Biochemist: An aspartate on a short helix stands out at this site on the target, a YlxR family protein from Streptomyces.

Target: MSGRTRVQACPERTCIGCRQRSARDDLLRAVVIEGRCVPDPRGTLPGRGAYVHPVPACYELAVRRRAFPRAYRTQGPLDTGELARLIGRAEAQETHQT

Starting nanobody: QVQLQESGGGLVQAGGSLRLSCAASGSLGRIYGMGWYRQAPGKEREFVATIISSGRTFYADSVKGRFTISRDNAKNTVYLQMNSLKPEDTAVYYCAVLERGAGDGGLLNWYWGQGTQVTVSS

In silico complex, binder last:
């Protein structure tokens, strides 16, 4: 007796940082708007989404691997600062001292 | 309305160990992750370790192999075992809880403890 064939498992997505599949609810979606990588925690913004664990380790891997430009199929520079600030709060240091 | 209570900080010689604890209480929604951040004097707060709802753990490169995060789900408590401590680990360590907002609100709600001092002497 298994009328419960509807597999209501949470949809999975691949984290673009660590490349592991995870439940979508464990990941933060982000989309590109006007050259900015905008966090989309509700999952409601239009466009191609990329998914990343909302932890600095995965964000840093994604940056090192250039995963954001590839995920969005964009050629230009991408500002991911908004996402970095949301995820870690530790990314606000000023490293370009004059 | 989340309250975080940290303990376990202190003074230790280089090479030593400390274990931090953080208990979360109050009106908790779904906990997305619990973890630790640290801030040394004159520096920005930086990520140390987190454990997310699935039990998966993540570490800053500077602490991998030395620090271990674990969780007691029944108590909403997270632990950070810190081994092989170095003077560079000296900082105020903050417990942080990331709560996923209910429904389509989708907001990431951060809650922070008051911090516990860890001092590693040469």
């Amino acid at each position: 007796m298994s009328g419960r064939t509807r597999v209501q498992a949470c949809p999975e997505r691949t984290c673009i940082g660590c490349r592991q599949r995870s439940a979508r609810d464990d990941l933060l979606r982000a989309v590109v708007i006007e050259g900015r990588c905008v966090p989309d925690p509700r999952g409601t913004l239009p466009g191609r989404g990329a998914y990343v664990h909302p932890v600095p380790a995965c964000y840093e891997l994604a940056v090192r691997r250039r995963a954001f430009p590839r995920a969005y199929r964009t050629q230009g520079p991408l500002d991911t600062g908004e996402l970095a600030r949301l995820i870690g709060r530790a990314e606000a240091q000023e490293t370009h001292q004059t | 309305q989340v309250q975080l209570q940290e303990s376990g900080g202190g003074l230790v010689q280089a090479g030593g160990s400390l274990r931090l604890s953080c208990a979360a209480s109050g009106s908790l929604g779904r906990i997305y992750g619990m973890g630790w951040y640290r801030q040394a004097p004159g520096k920005e707060r930086e990520f140390v370790a987190t454990i997310i709802s699935s039990g998966r753990t993540f570490y800053a490169d500077s602490v991998k192999g030395r620090f271990t995060i674990s969780r007691d789900n029944a108590k909403n408590t997270v632990y950070l075992q810190m081994n092989s401590l170095k003077p560079e680990d000296t900082a105020v360590y903050y417990c942080a809880v990331l709560e996923r907002g209910a429904g389509d609100g989708g907001l990431l709600n951060w809650y922070w403890g008051q911090g516990t001092q860890v001092t590693v002497s040469s």

How do they meet?

Structural biologist: Every structure and outcome here is computed, not measured. Numbering runs sequentially along each chain, without an antibody scheme. That target aspartate, Asp26, meets the binder's CDR1 and CDR2 loops. CDR2 also covers target His53 and Val55, while CDR3 reaches target Pro54, Leu28 and Leu86.

Biochemist: Is binding diminished with Thr50Gln, Ile52His and Arg56His in CDR2?

Structural biologist: No, it is predicted to be about the same, so the starting design remains our reference. Gln50 still covers target Val55, and His52 moves from Asp26 to His53. His56 loses arginine's hydrogen bonds to target Gln20, Ser22 and His53, but the binder shifts and gains packing on Ala90, perhaps compensating.

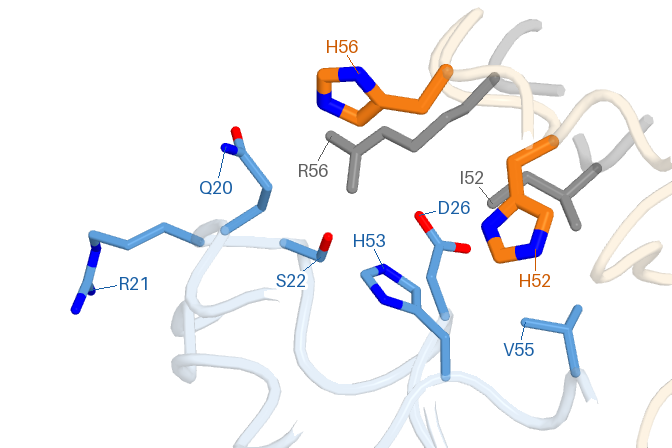
Arg56His and Ile52His near target Gln20, Ser22, Asp26 and His53, with old side chains gray, new ones orange and target residues blue. Here and below, any dashes link polar atoms that lie close in one sampled model; the text goes by what most predictions agree on, which may be fewer bonds.

Biochemist: Would I regret ordering Phe58Met with Arg100Ser?

Structural biologist: Probably; predicted binding gets worse. In the reference, CDR2's Phe58 lies against target His53, Val55 and Cys58, and CDR3's Arg100 forms a salt bridge with Asp25. The variant has no reliable placement, so either loss could be responsible.

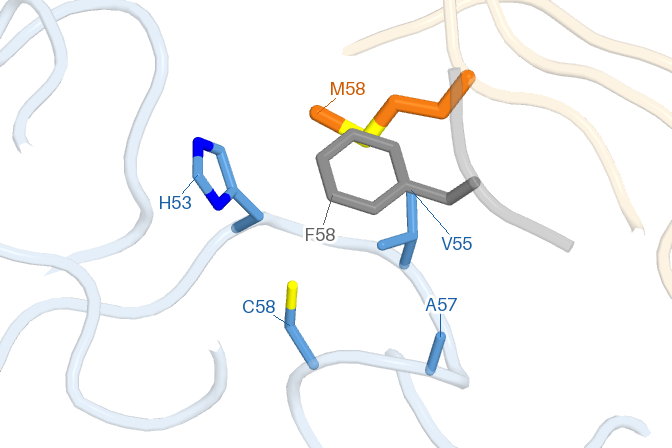
Phe58Met beside target His53, Val55 and Cys58.

Biochemist: Would Tyr32Phe with Gly105Pro loosen the grip?

Structural biologist: No, the modelled grip tightens, making this the reference. In CDR1, Phe32 gives up tyrosine's hydrogen bond to the target Asp26 backbone but still packs against Asp26 and Pro54. Pro105 only grazes the target, yet may stiffen CDR3, where Arg100 now bonds to target Pro41's backbone and Asp104 pairs with Arg42.

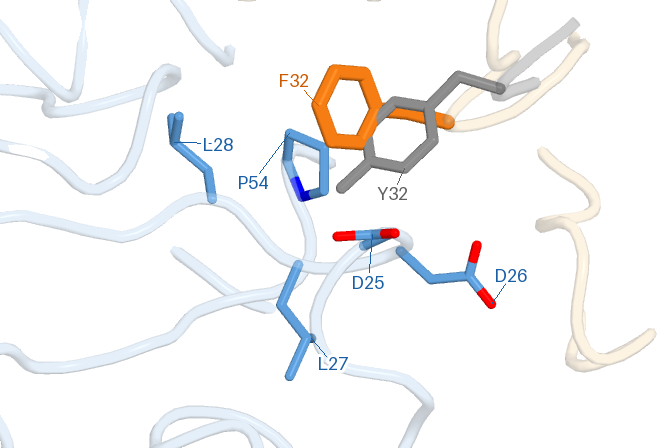
Tyr32Phe beside target Asp26 and Pro54.

Biochemist: What is the impact of Phe58Tyr, Leu108Val and Trp110Ile?

Structural biologist: Predicted binding strength falls sharply, with no dependable pose. Binder Phe58 gains a hydroxyl beside a largely nonpolar patch. In CDR3, Leu108, which rests on target Pro41 and Leu86, is shortened, and Trp110 loses the ring that bonds to Leu86's backbone. Their effects can't be separated.

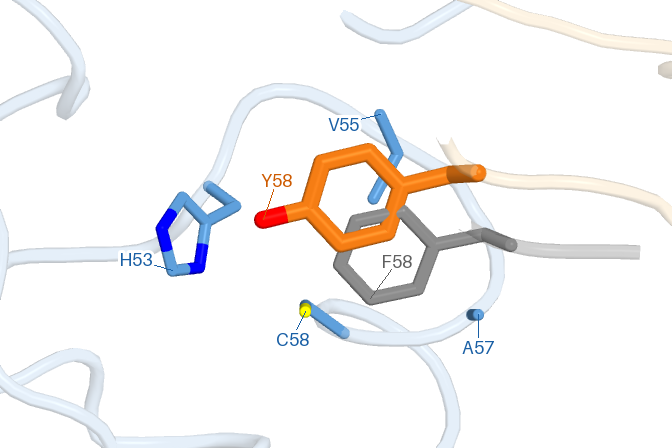
Phe58Tyr beside target Val55, Ala57 and Cys58.

Biochemist: Does binding get better or worse with Pro105Thr and Leu108His?

Structural biologist: Much worse, most likely, and the binder's position becomes uncertain. A polar histidine may suit target Pro41 and Leu86 poorly compared with leucine, and removing the proline may also relax CDR3.

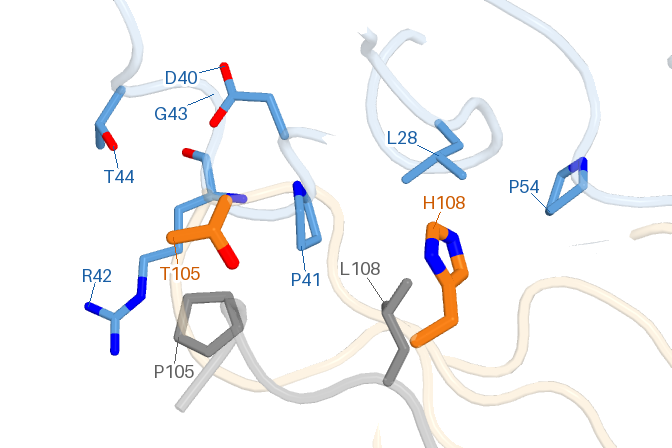
Leu108His and Pro105Thr, laid onto the earlier pose, near target Leu28, Pro41 and Arg42.

Biochemist: Is binding diminished by Leu98Met and Pro105Ile in CDR3?

Structural biologist: Yes, the prediction is weaker. Leu98 sits against target Pro54, which the more flexible methionine only brushes. Ile105 reaches target Leu27 and Leu28, while binder Leu108 moves from Pro41 to Pro54. New hydrophobic contacts apparently don't make up for that rearrangement.

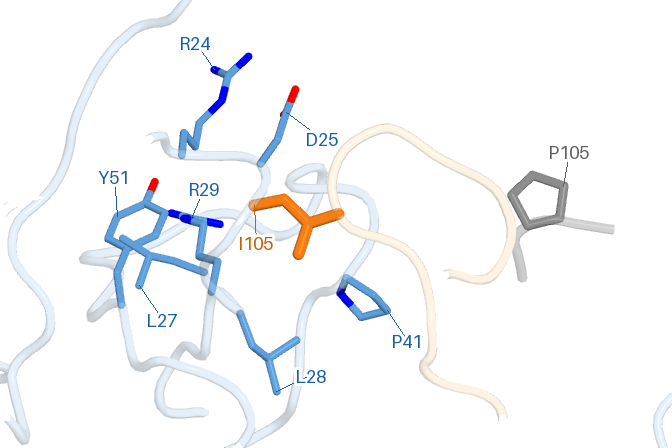
Pro105Ile near target Leu27, Leu28 and Pro41, with the old binder laid onto the new pose.

Biochemist: Would I regret ordering Ile52Leu with Ser53Pro?

Structural biologist: No, they improve predicted binding and enter the reference. The binder shifts, and Leu52 packs on target Asp26 and Pro54 instead of His53. Pro53 replaces serine's hydrogen bond to Asp26 with packing, while the backbone of binder Ser54 takes up the bonding. Binder Phe32 also reaches target Leu27 and Leu28. These gains seem to outweigh losing the Asp104 salt bridge.

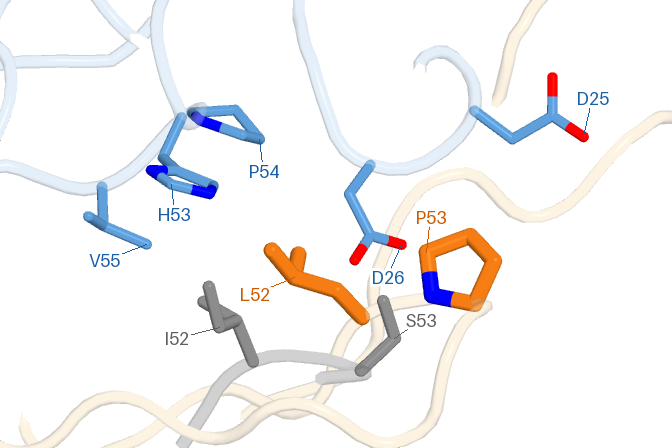
Ile52Leu and Ser53Pro beside target Asp26, His53 and Pro54.

Biochemist: Would the binder lose grip with Phe32Val and Leu108Asp?

Structural biologist: Yes, its grip is expected to loosen. Both original residues pack on target Leu28 and its surroundings. The pose moves, Val32 only skims Asp25 and Pro54, and Asp108 makes no lasting contact. Valine is probably too short, and a carboxylate costly to bury among leucines.

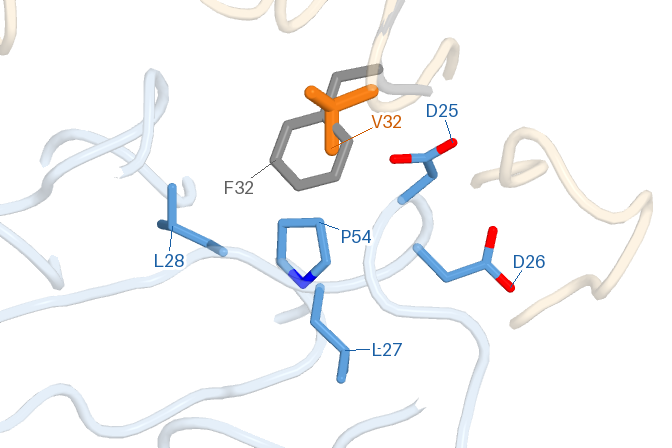
Phe32Val near target Asp26, Leu27, Leu28 and Pro54.

Biochemist: How do Arg100Thr and Trp110Leu affect binding strength?

Structural biologist: It increases in the prediction, and both carry forward. Arg100 makes only glancing contacts in the reference, whereas Thr100 packs on target Pro41. Leu110 trades tryptophan's backbone hydrogen bond for packing on target Leu86, joined by binder Leu98. Binder Arg30 and Phe32 also engage Pro41, though Phe32 leaves Leu27 and Pro54. Smaller side chains may let these surfaces fit together better.

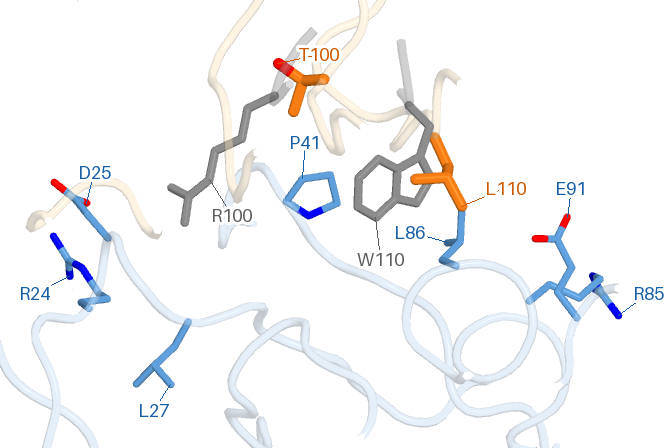
Trp110Leu and Arg100Thr near target Asp25, Pro41 and Leu86.

Biochemist: Better or worse with Phe32Tyr and Leu52Arg?

Structural biologist: Far worse, by prediction. Tyr32 keeps its packing and adds hydrogen bonds to the backbone of target Leu27 and Leu28. Arg52 bonds to Asp26's backbone but loses leucine's contact with His53. Binder Arg30 lets go of Pro41, and Leu98 of Pro54. The added bonds may not repay burying polar groups.

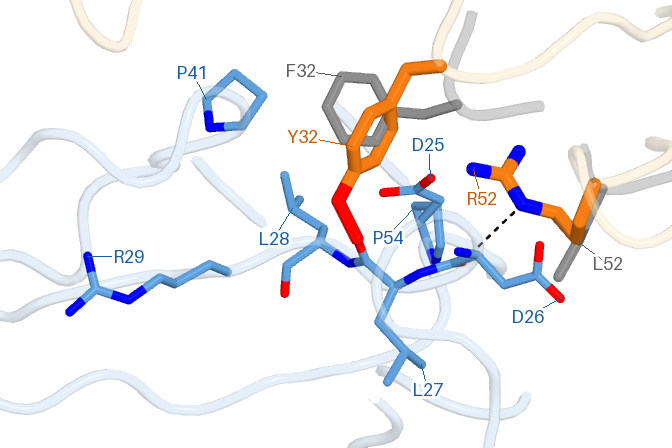
Phe32Tyr and Leu52Arg near target Asp26, Leu27, Leu28 and Pro54.

Biochemist: Is binding diminished with Leu52Gly, Ser54Ala and Leu98Met?

Structural biologist: Yes, greatly, in the model. Glycine all but abandons leucine's packing on target Asp26, His53 and Pro54. Ala54 keeps the backbone bond to Asp26 but lacks serine's bonding hydroxyl, and Met98 holds Pro54 but loses Leu86. The binder shifts, plausibly because several supports go at once.

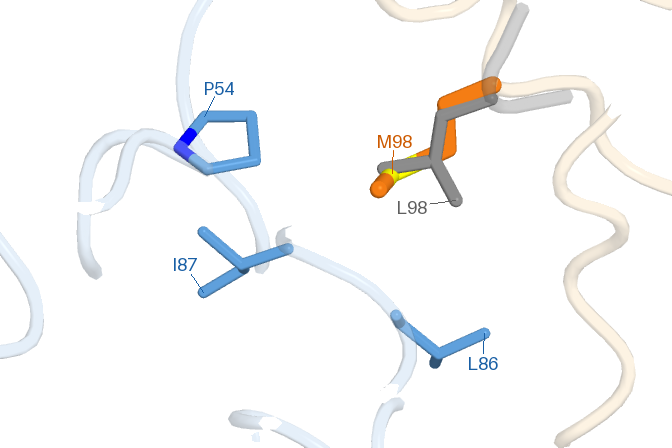
Leu98Met near target Pro54 and Leu86.

Biochemist: Would I regret ordering Ser54Asp with Phe58Asp?

Structural biologist: Probably; predicted binding is much worse, and no trustworthy pose emerges. Asp54 would put a negative charge where serine bonds to target Asp26, inviting repulsion. Asp58 would replace the ring covering target His53 and Val55 with another charge.

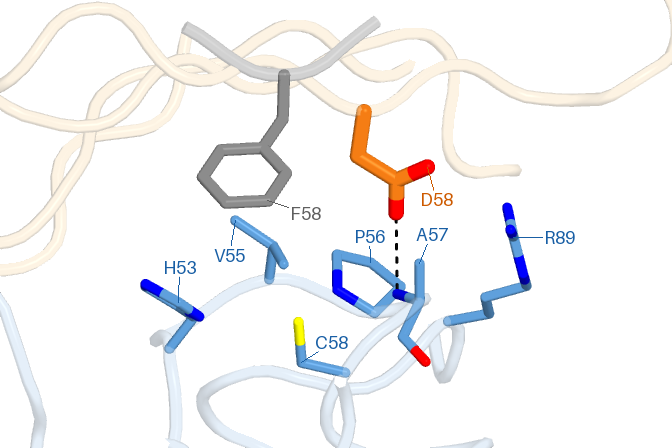
Phe58Asp beside target His53, Val55 and Cys58.

Biochemist: Would Arg30Phe with Phe32Tyr cost any grip?

Structural biologist: No, the computed grip stays about the same, and so does the reference. Phe30 packs on target Asp25, giving up arginine's bond to the Pro41 backbone. Tyr32 bonds there instead, packing on Leu27 as well as Leu28 and Pro41. Tyrosine can therefore be tolerated, which casts suspicion on Leu52Arg in the earlier pair.

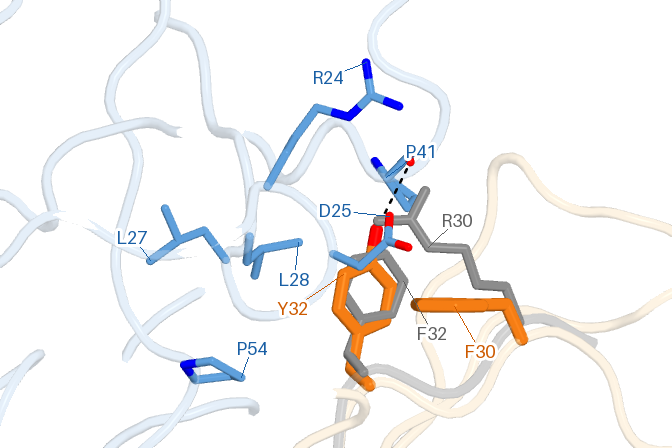
Phe32Tyr and Arg30Phe near target Asp25, Leu28 and Pro41.

Biochemist: What is the impact of Phe32Met, Leu52Phe and Ser54His?

Structural biologist: Predicted binding strength decreases. Met32 loses the ring's packing on target Leu28 and Pro41, Phe52 exchanges His53 for Val55, and His54 preserves the hydrogen bonding to Asp26 while adding packing. In the shifted pose, binder Tyr37 gains target Ile87 and Gly88, but Arg30 and Pro53 lose contacts. The loosened CDR1 may contribute.

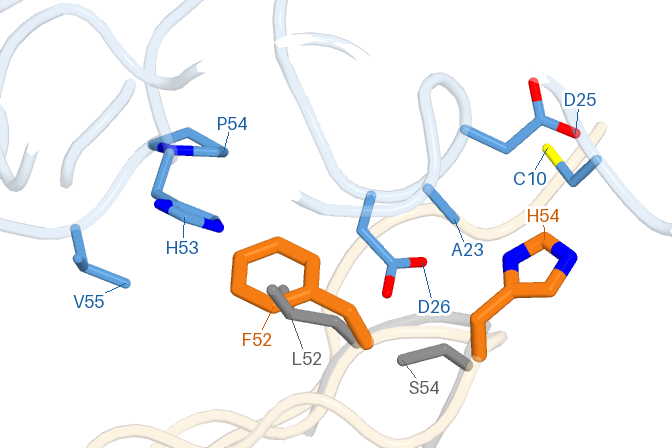
Leu52Phe and Ser54His near target Asp26, His53, Pro54 and Val55.

Biochemist: Does binding get better or worse with Gly101Thr, Gly103Glu and Leu107Val?

Structural biologist: Better, most likely, and this becomes the reference. Local contacts don't explain it: CDR3 positions 101 and 103 have no persistent target contact before or after, and 107 just grazes Pro41. Framework Tyr37 does gain a bond to target Ile87's backbone and packing on Ile87 and Gly88. Replacing glycines might restrain the loop.

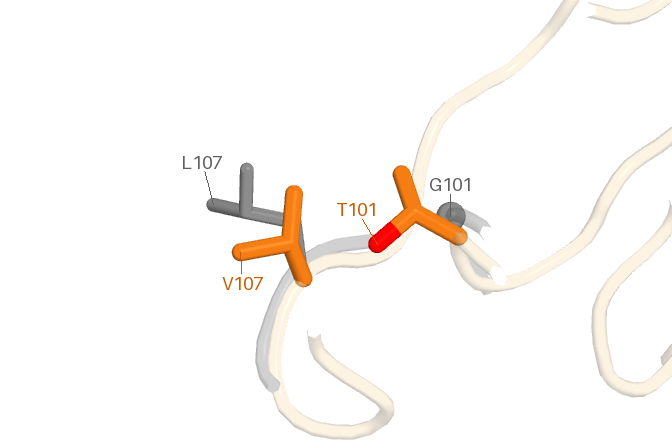
Leu107Val and Gly101Thr, with no target residue close enough to be drawn.

Biochemist: Is binding diminished by Leu52Phe with Ser54Gly?

Structural biologist: Yes, severely, according to the prediction. Phe52 again swaps target His53 for Val55, and Gly54 retains only the backbone bond to Asp26. Binder Pro53 comes away from Asp25 and Asp26, and Tyr37 loses its packing on Ile87. A bulkier ring and a floppier backbone may together unseat CDR2.

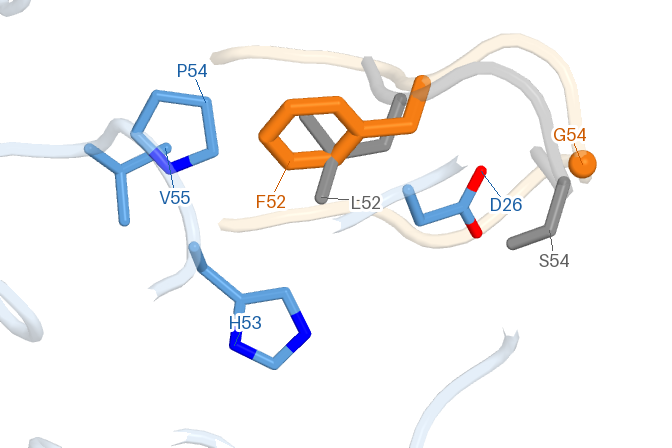
Leu52Phe and Ser54Gly near target Asp26, His53, Pro54 and Val55.

Biochemist: Which design is best overall?

Structural biologist: The reference carrying Tyr32Phe, Ile52Leu, Ser53Pro, Arg100Thr, Gly101Thr, Gly103Glu, Gly105Pro, Leu107Val and Trp110Leu. It has a confidently modelled interface and far better predicted binding than the start.

Final nanobody: QVQLQESGGGLVQAGGSLRLSCAASGSLGRIFGMGWYRQAPGKEREFVATILPSGRTFYADSVKGRFTISRDNAKNTVYLQMNSLKPEDTAVYYCAVLETTAEDPGVLNLYWGQGTQVTVSS

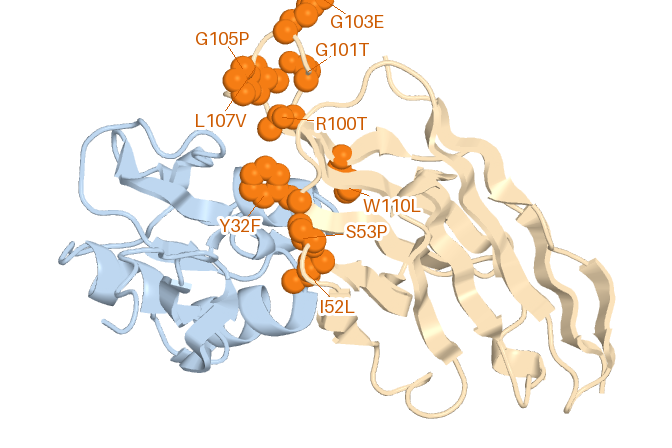
The final complex, with the target pale blue, the binder pale orange and side chains that differ from the start as orange spheres.

Biochemist: What does this target want from a binder?

Structural biologist: Substitutions always come in groups here, so individual preferences are inferences. Around target Asp26, the predictions favor leucine at binder position 52, proline at 53 and serine at 54, which bonds through both backbone and side chain. They favor an aromatic ring at 32 against target Leu28 and Pro41, and phenylalanine at 58 over His53 and Val55. Binder leucines at 98, 108 and 110 gather around target Leu86, with Thr100 on Pro41, Pro105 beside Arg42 and Tyr37 against Ile87.

The predictions disfavor variants that replace binder Phe58 or Leu108, put methionine at 98, remove the ring at 32, or change the Leu52 and Ser54 pairing once it is established. Avoid charges on the nonpolar patches, an acid facing target Asp26, and giving up close packing merely to add hydrogen bonds.